# Side-chain changes in a minibinder against a NUDIX domain protein

The target is a NUDIX domain-containing protein from Candidatus Saccharibacteria.

Target sequence: MKEFLPIVDENDNIVDKIDKDKFDKTTGQIYRTVSLILFNLSGDFLIQQRAFSKATFAGKWQNSAVAGHVQINESYLDAIHRETIEEIGLNLRYQDFIEVEKVFIHTKENKRRFMQVFAVKTNFKIEELRIINDEVAEIKIVNFKEFQKMIEESPEDFMDSPEVVLRIVEKARAKIENSYSQAIL

Starting binder sequence: RRARFRRNGSLIEASKDPAGNIVINIVEPNDDDDDDAIVESHAFDGTVYLLTRAGDVEELSLAELLAQA

In silico complex, binder last:
Amino acid sequence: MKEFLPIVDENDNIVDKIDKDKFDKTTGQIYRTVSLILFNLSGDFLIQQRAFSKATFAGKWQNSAVAGHVQINESYLDAIHRETIEEIGLNLRYQDFIEVEKVFIHTKENKRRFMQVFAVKTNFKIEELRIINDEVAEIKIVNFKEFQKMIEESPEDFMDSPEVVLRIVEKARAKIENSYSQAIL
Amino acid sequence: RRARFRRNGSLIEASKDPAGNIVINIVEPNDDDDDDAIVESHAFDGTVYLLTRAGDVEELSLAELLAQA
């Protein structure tokens, strides 16, 4: 089955579609992605270390439990729901996903995308997740203070820029609406 | 609303639509090997983040950028 992606304008309106297998992202056509920050009931969240065999960012840590492209005829919410089932085996309710931030990203290779970041707080344990082992070297569950310390002490160990990631994770924590949203000052 | 500005040799364009979507484009990348050349931009939450080749991040207020346009 051919997989098609929506192409959007700078206002995030669908203006075209493209066969994923033929998509040259360096054209600057804007596509949509989703990502998930996964919190347990204690307010700690999952981070992943990329496998050391990866061609890019080998051995780097990332804070997304799930990431993927939005397909044609999907909303952002449809896409993160589908990717969460596919990548980690969690079938959560649509209302469990909290919208954190929509980020626009433009790289020097002229790749442009909107990325909708979601957060979920749910009861999980690492052994209950169906994570693809060939792409992941290690998994940790960390609190915000521990994560902040890791990234500040060794920013080169992380895939993403510390300032961007910390801002997004902090916002995600705040939006998870319970006692764990208190700022750590 | 749109604002263009040059930063570290790159021409950058920032815009915000009425629905609140924020876009920032590297219109003309700095193709020199300067450590402060902008290699990626992120825009969210009223802030523009410009990532340099050296791995530094420059934060700019979107509201201030658009007010100068």

All structures and outcomes described here are computed predictions, not measurements.

## D32S

The binder change D32S leaves predicted binding essentially unchanged. Position 32 lies in a loop, and neither aspartate nor serine makes lasting contact with the target. The starting design remains the reference, the best design so far, from which each mutant is made and against which it is judged.

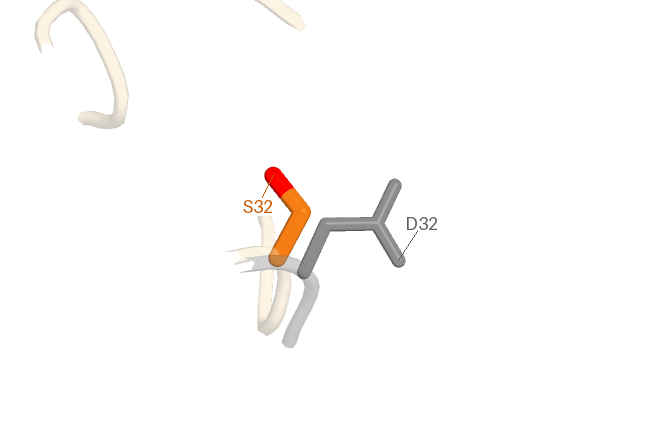
Binder change D32S, with the old side chain gray and the new one orange; target residues, blue in other close-ups, are too distant to appear. Only one of the repeated predictions is pictured each time, with dashes for its possible hydrogen bonds; the text follows the consensus of the predictions, so the two can differ.

## V57A

V57A comes out level in the prediction and is not kept. On the binder's sixth strand, alanine rests against target E163 just as valine does. The loss of valine's methyl groups seems to cost little, even though binder I26 also stops packing against target H106.

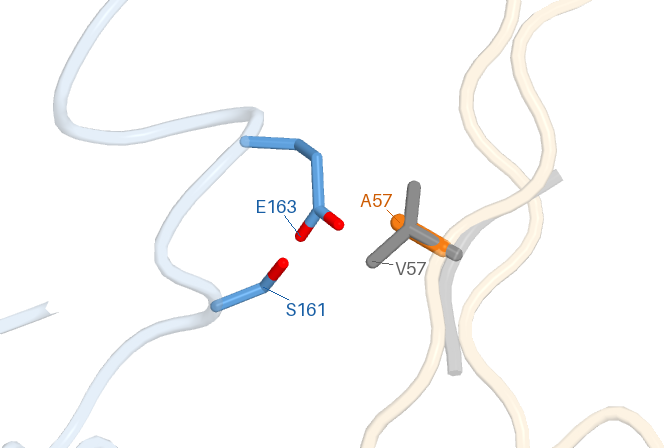
Binder change V57A beside target S161 and E163.

## N25S

N25S is expected to hurt. In the reference, this asparagine on the binder's third strand hydrogen-bonds to target E10, H106 and R112 and also lies against H106. The mutant cannot be placed reliably on the target. Serine is probably too short to replace an amide that donates and accepts hydrogen bonds in several directions, and N25 stays.

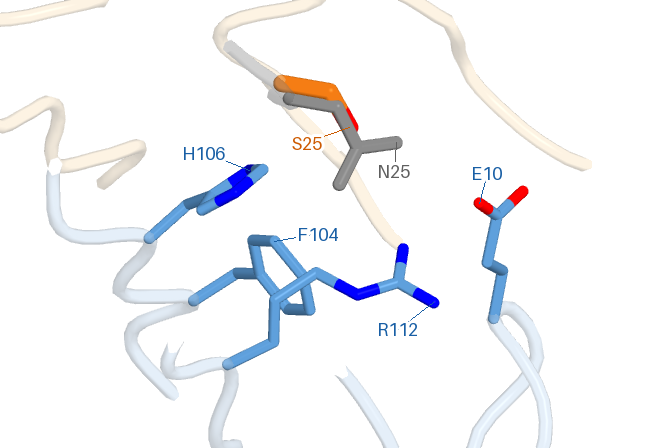
Binder change N25S among target E10, F104, H106 and R112.

## S41A

With S41A, predicted binding is greatly improved. Position 41 sits on the binder's fourth strand, where its backbone hydrogen-bonds to the backbone of target H106 both before and after the change. The contacts therefore do not explain the gain. One possibility is that the serine hydroxyl lacks a good partner, making alanine cheaper to bury. This mutant becomes the reference.

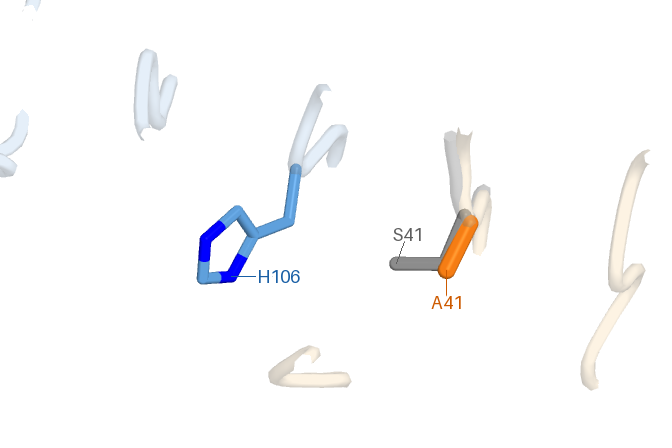
Binder change S41A next to target H106.

## R2E, N25S and F44H

The mutant combining R2E, N25S and F44H comes out far behind in the prediction and is dropped. In the reference, binder R2 on the first strand forms a salt bridge with target E10, and binder N25 hydrogen-bonds to the same glutamate. Binder F44, on the fourth strand, nestles among target E101, V103, V164, R167 and I168.

The mutant docks differently. Its E2 lies against the like-charged target E163, its S25 hydrogen-bonds to target E101 and R167, and its H44 only grazes target H106 and R112. Disturbing polar and hydrophobic anchors together plausibly undoes the original fit, although the share of each change is unknown.

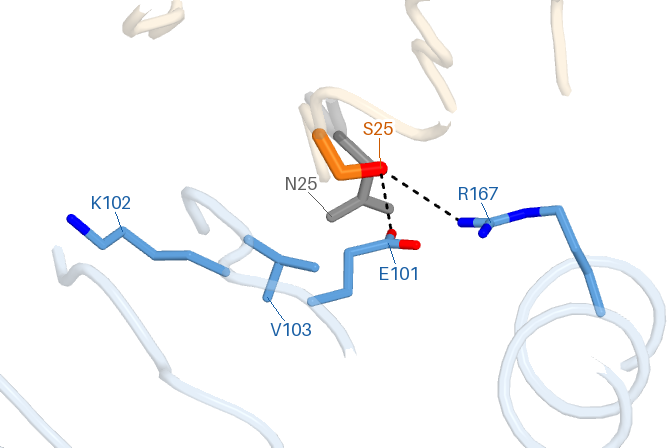
Binder change N25S with target E101, K102, V103 and R167, the old binder superimposed on the new pose.

## I24V

I24V is expected to help a great deal. Isoleucine and valine at this third-strand position both make only glancing contact with target F104 and H106, so the contacts offer no explanation. Valine keeps the β-branching that suits a strand while shedding a carbon, which may let the binder settle better. The reference now carries S41A and I24V.

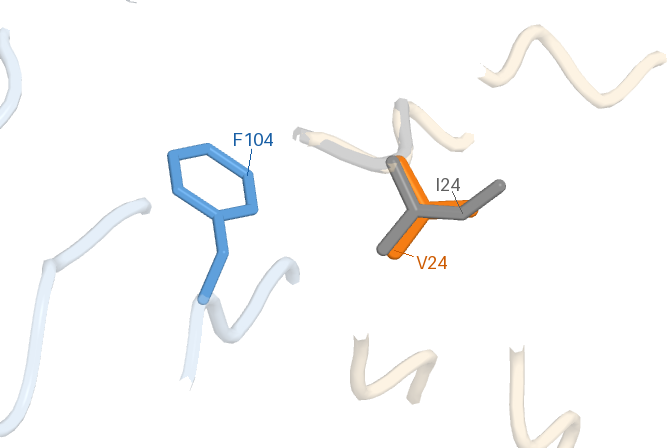
Binder change I24V near target F104.

## K16V, E40I and H42I

Predicted binding is sharply reduced by K16V, E40I and H42I together, and none is adopted. Binder K16, on the second strand, has no persistent target contact. On the fourth strand, E40 leans on target I105 and T107, and H42 on target V103, I105 and V164.

The mutant has no dependable docked structure to interpret. Replacing polar residues with hydrophobic ones could affect either the binder's fold or its interface, and no single change can be blamed.

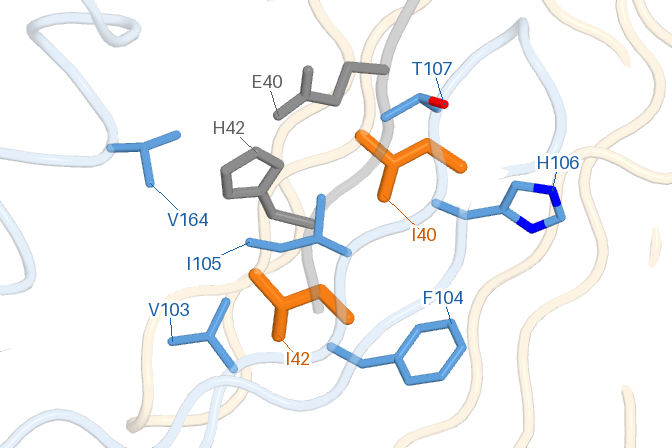
Binder changes H42I and E40I, overlaid on the reference pose, with target V103 through T107 and V164.

## I26V

I26V falls far behind in the prediction. This third-strand residue keeps its backbone hydrogen bond to target H106, but valine no longer packs against H106 and T107. Elsewhere, binder N21 loses its hydrogen bonds to target N11 and K102, and binder H42 parts from target V103.

New packing of binder D45 against target K171, and of binder Y49 against target R167, does not compensate. Isoleucine's extra reach appears to help seat the whole strand, and I26 is retained.

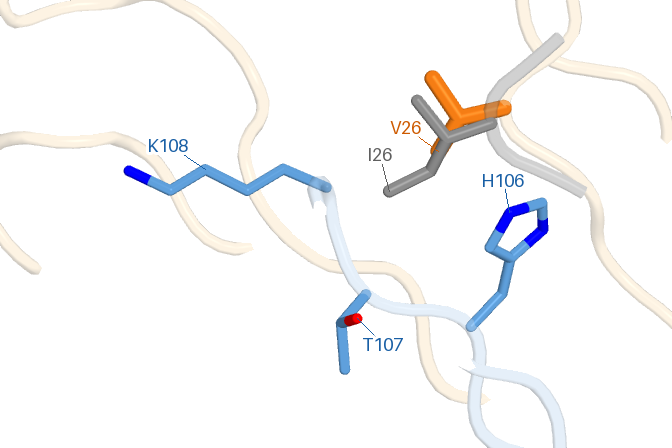
Binder change I26V alongside target H106, T107 and K108.

## N25I, H42I and R53K

Together, N25I, H42I and R53K reduce predicted binding, so the reference stands. Binder I25 still touches target H106, but its hydrocarbon side chain cannot reproduce the hydrogen bonds to target E10, H106 and R112. Binder I42 holds on to target I105 and V164 while losing V103. In a binder loop, R53 lies near the like-charged target K108, whereas K53 makes no regular contact.

The missing hydrogen bonds are the likeliest cause, in keeping with N25S, but this mutant does not isolate them.

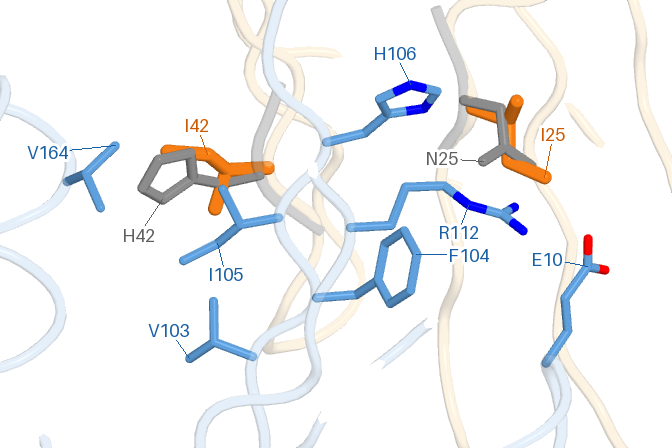
Binder changes H42I and N25I with target E10, V103 through H106, R112 and V164.

## L51Y

L51Y comes out behind in the prediction and is set aside. Leucine on the binder's fifth strand rests against target S161. Tyrosine keeps that contact and adds a hydrogen bond to the serine, but binder H42 loses its packing with target V103. The larger ring may displace its neighbors at a cost that the new bond cannot repay.

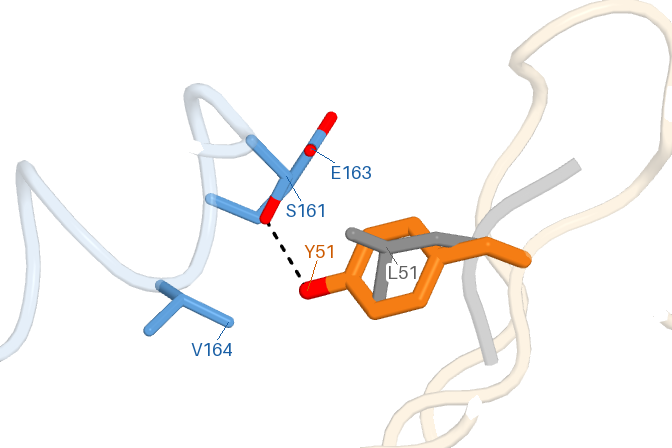
Binder change L51Y near target S161, E163 and V164.

## V57E

V57E is expected to hurt, and valine stays. Like valine, the glutamate lies against target E163, and it gains a hydrogen bond to target S161. Bringing one carboxylate close to another, with less room for water around both, probably outweighs that bond.

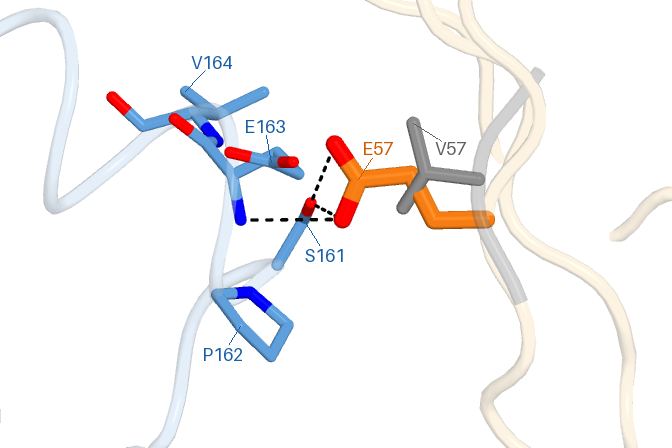
Binder change V57E beside target S161, P162, E163 and V164.

## V23I, P29E and N30D

Predicted binding is reduced when V23I, P29E and N30D are combined. On the binder's third strand, I23 meets the same target residues as valine: E10, F104 and F114. In the following loop, E29 packs against target K108, which proline only brushes, while position 30 has no stable target contact in either form.

Binder I26 also loses its packing against target H106. Crowding by the larger I23 or a loop loosened by the loss of proline could be responsible. None of these changes is carried forward.

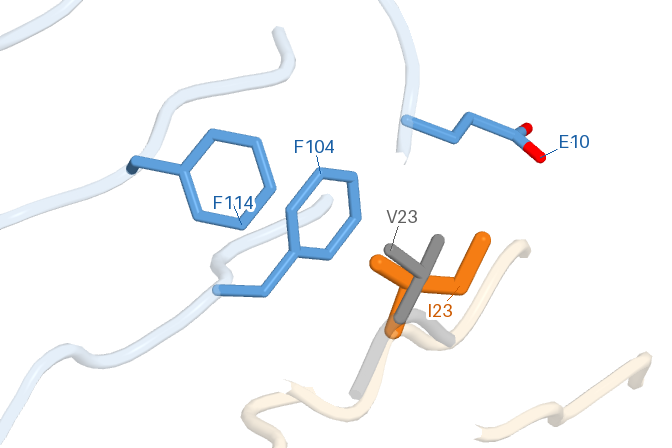
Binder change V23I among target E10, F104 and F114.

## D45L

With D45L, the design comes out behind in the prediction. The aspartate, in a binder loop, forms a salt bridge with target K171 while sitting near the like-charged target E101. Leucine packs against both and makes a backbone hydrogen bond to E101, but gives up the charge pair.

Binder Y49 also gains contact with target R167, and binder H42 loses contact with target V103. The salt bridge seems worth more than the added packing and relief from repulsion, and D45 remains.

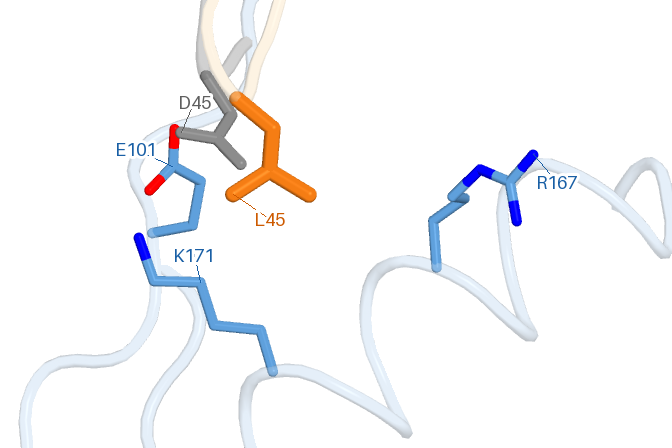
Binder change D45L with target E101, R167 and K171.

## V57A with S41A and I24V present

Made in the current reference, V57A again leaves predicted binding about the same. Alanine preserves the contact with target E163, and binder D45 gains a salt bridge to target R167 with no evident net benefit. Either small nonpolar residue appears adequate, and the reference keeps valine.

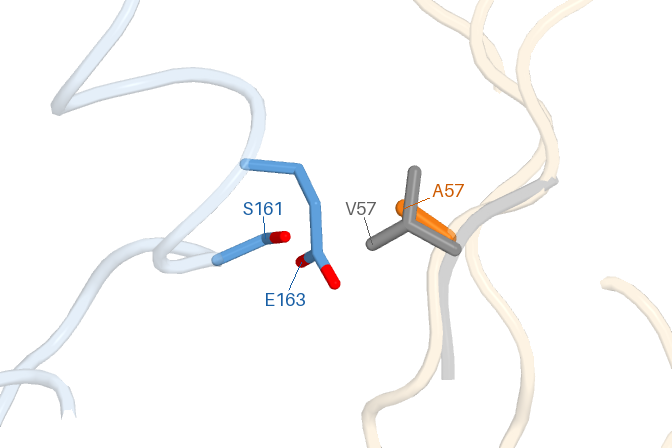
Binder change V57A near target S161 and E163.

## N21D, L51F and R53D

The combination of N21D, L51F and R53D is expected to hurt badly and is discarded. In the reference, N21 on the binder's third strand hydrogen-bonds to target K102 and to the backbone of target N11. Binder L51 touches target S161, and binder R53 is close to target K108.

The mutant's placement is too uncertain to assign contacts. Aspartate at 21 lacks the amide's hydrogen-bond donor, and phenylalanine at 51 may crowd the site as tyrosine seems to. Any attraction between binder D53 and target K108 fails to rescue the combination.

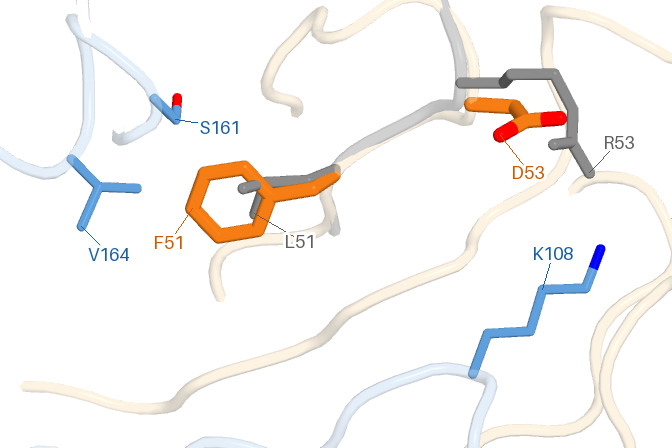
Binder changes R53D and L51F, overlaid on the reference pose, with target K108, S161 and V164.

## H42I, Y49F and L51I

The mutant with H42I, Y49F and L51I comes out ahead in the prediction. Binder I42 keeps histidine's contacts with target I105 and V164, though not with V103. On the fifth strand, F49 lies against target V164 and R167, where the reference tyrosine packs only against V164. Binder I51 merely skims target S161 and V164, and binder E40 loses contact with target T107.

A more hydrophobic surface around target V164 may explain the gain, but no individual change can be credited. H42I also occurs in two mutants that fall behind, which shows how little a combination reveals about its members. All three changes enter the reference.

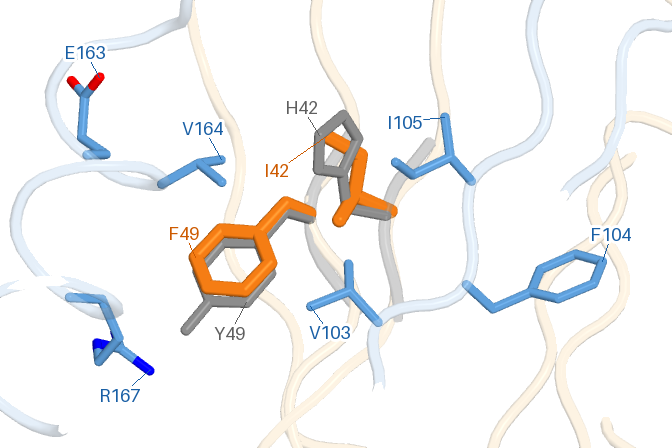
Binder changes H42I and Y49F with target V103, F104, I105, E163, V164 and R167.

## D45H

D45H reduces predicted binding and is not kept. Histidine hydrogen-bonds to target E101 and K171 and packs against E101, but the salt bridge to K171 is gone. Neighboring binder F44 gains contact with target K171 and loses it with target V164. As with leucine, the result suggests that new neutral contacts cannot replace the negative charge here.

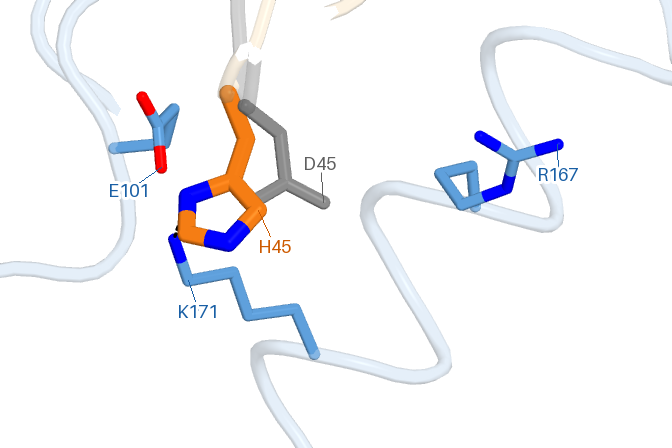
Binder change D45H beside target E101, R167 and K171.

## The resulting design

The best design overall carries I24V, S41A, H42I, Y49F and L51I. It comes out far ahead of the start in the prediction, and its interface is modelled with confidence.

Final binder sequence: RRARFRRNGSLIEASKDPAGNIVVNIVEPNDDDDDDAIVEAIAFDGTVFLITRAGDVEELSLAELLAQA

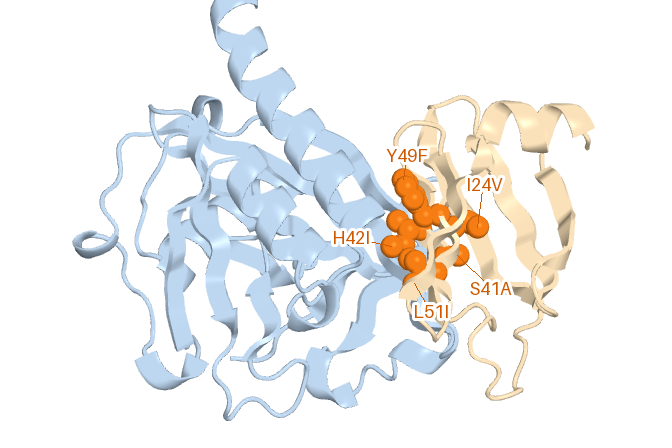
The whole final complex, with the target pale blue, the binder pale orange and the side chains that differ from the start as orange spheres.

## What this target wants from a binder

The predictions favor a binder that pairs a strand with the target, joining the backbones of binder V39, A41 and A43 to those of target K108, H106 and F104, respectively. Small differences in and beside this strand matter greatly: alanine is preferred to serine at binder position 41, valine to isoleucine at 24, and isoleucine to valine at 26, where the side chain reaches target H106 and T107.

Hydrophobic side chains flank the pairing. Binder V23 meets target F104 and F114, while binder I42, F44 and F49 together cover the patch formed by target V103, I105, V164 and I168. Binder I42, F49 and I51 are supported only as a set.

Among polar residues, the predictions favor asparagine at binder position 25, linking target E10, H106 and R112, and aspartate at 45, facing target K171. The best design also keeps binder R2 against target E10 and binder N21 against target N11 and K102, although neither is tested alone.

Serine at binder position 32 and alanine at 57 are tolerated. The predictions discourage a bulky aromatic ring at 51, an acid at 57 beside target E163, and trading the salt bridge at 45 for neutral contacts. At each of these three positions, a mutant gains a hydrogen bond and is still expected to bind less well.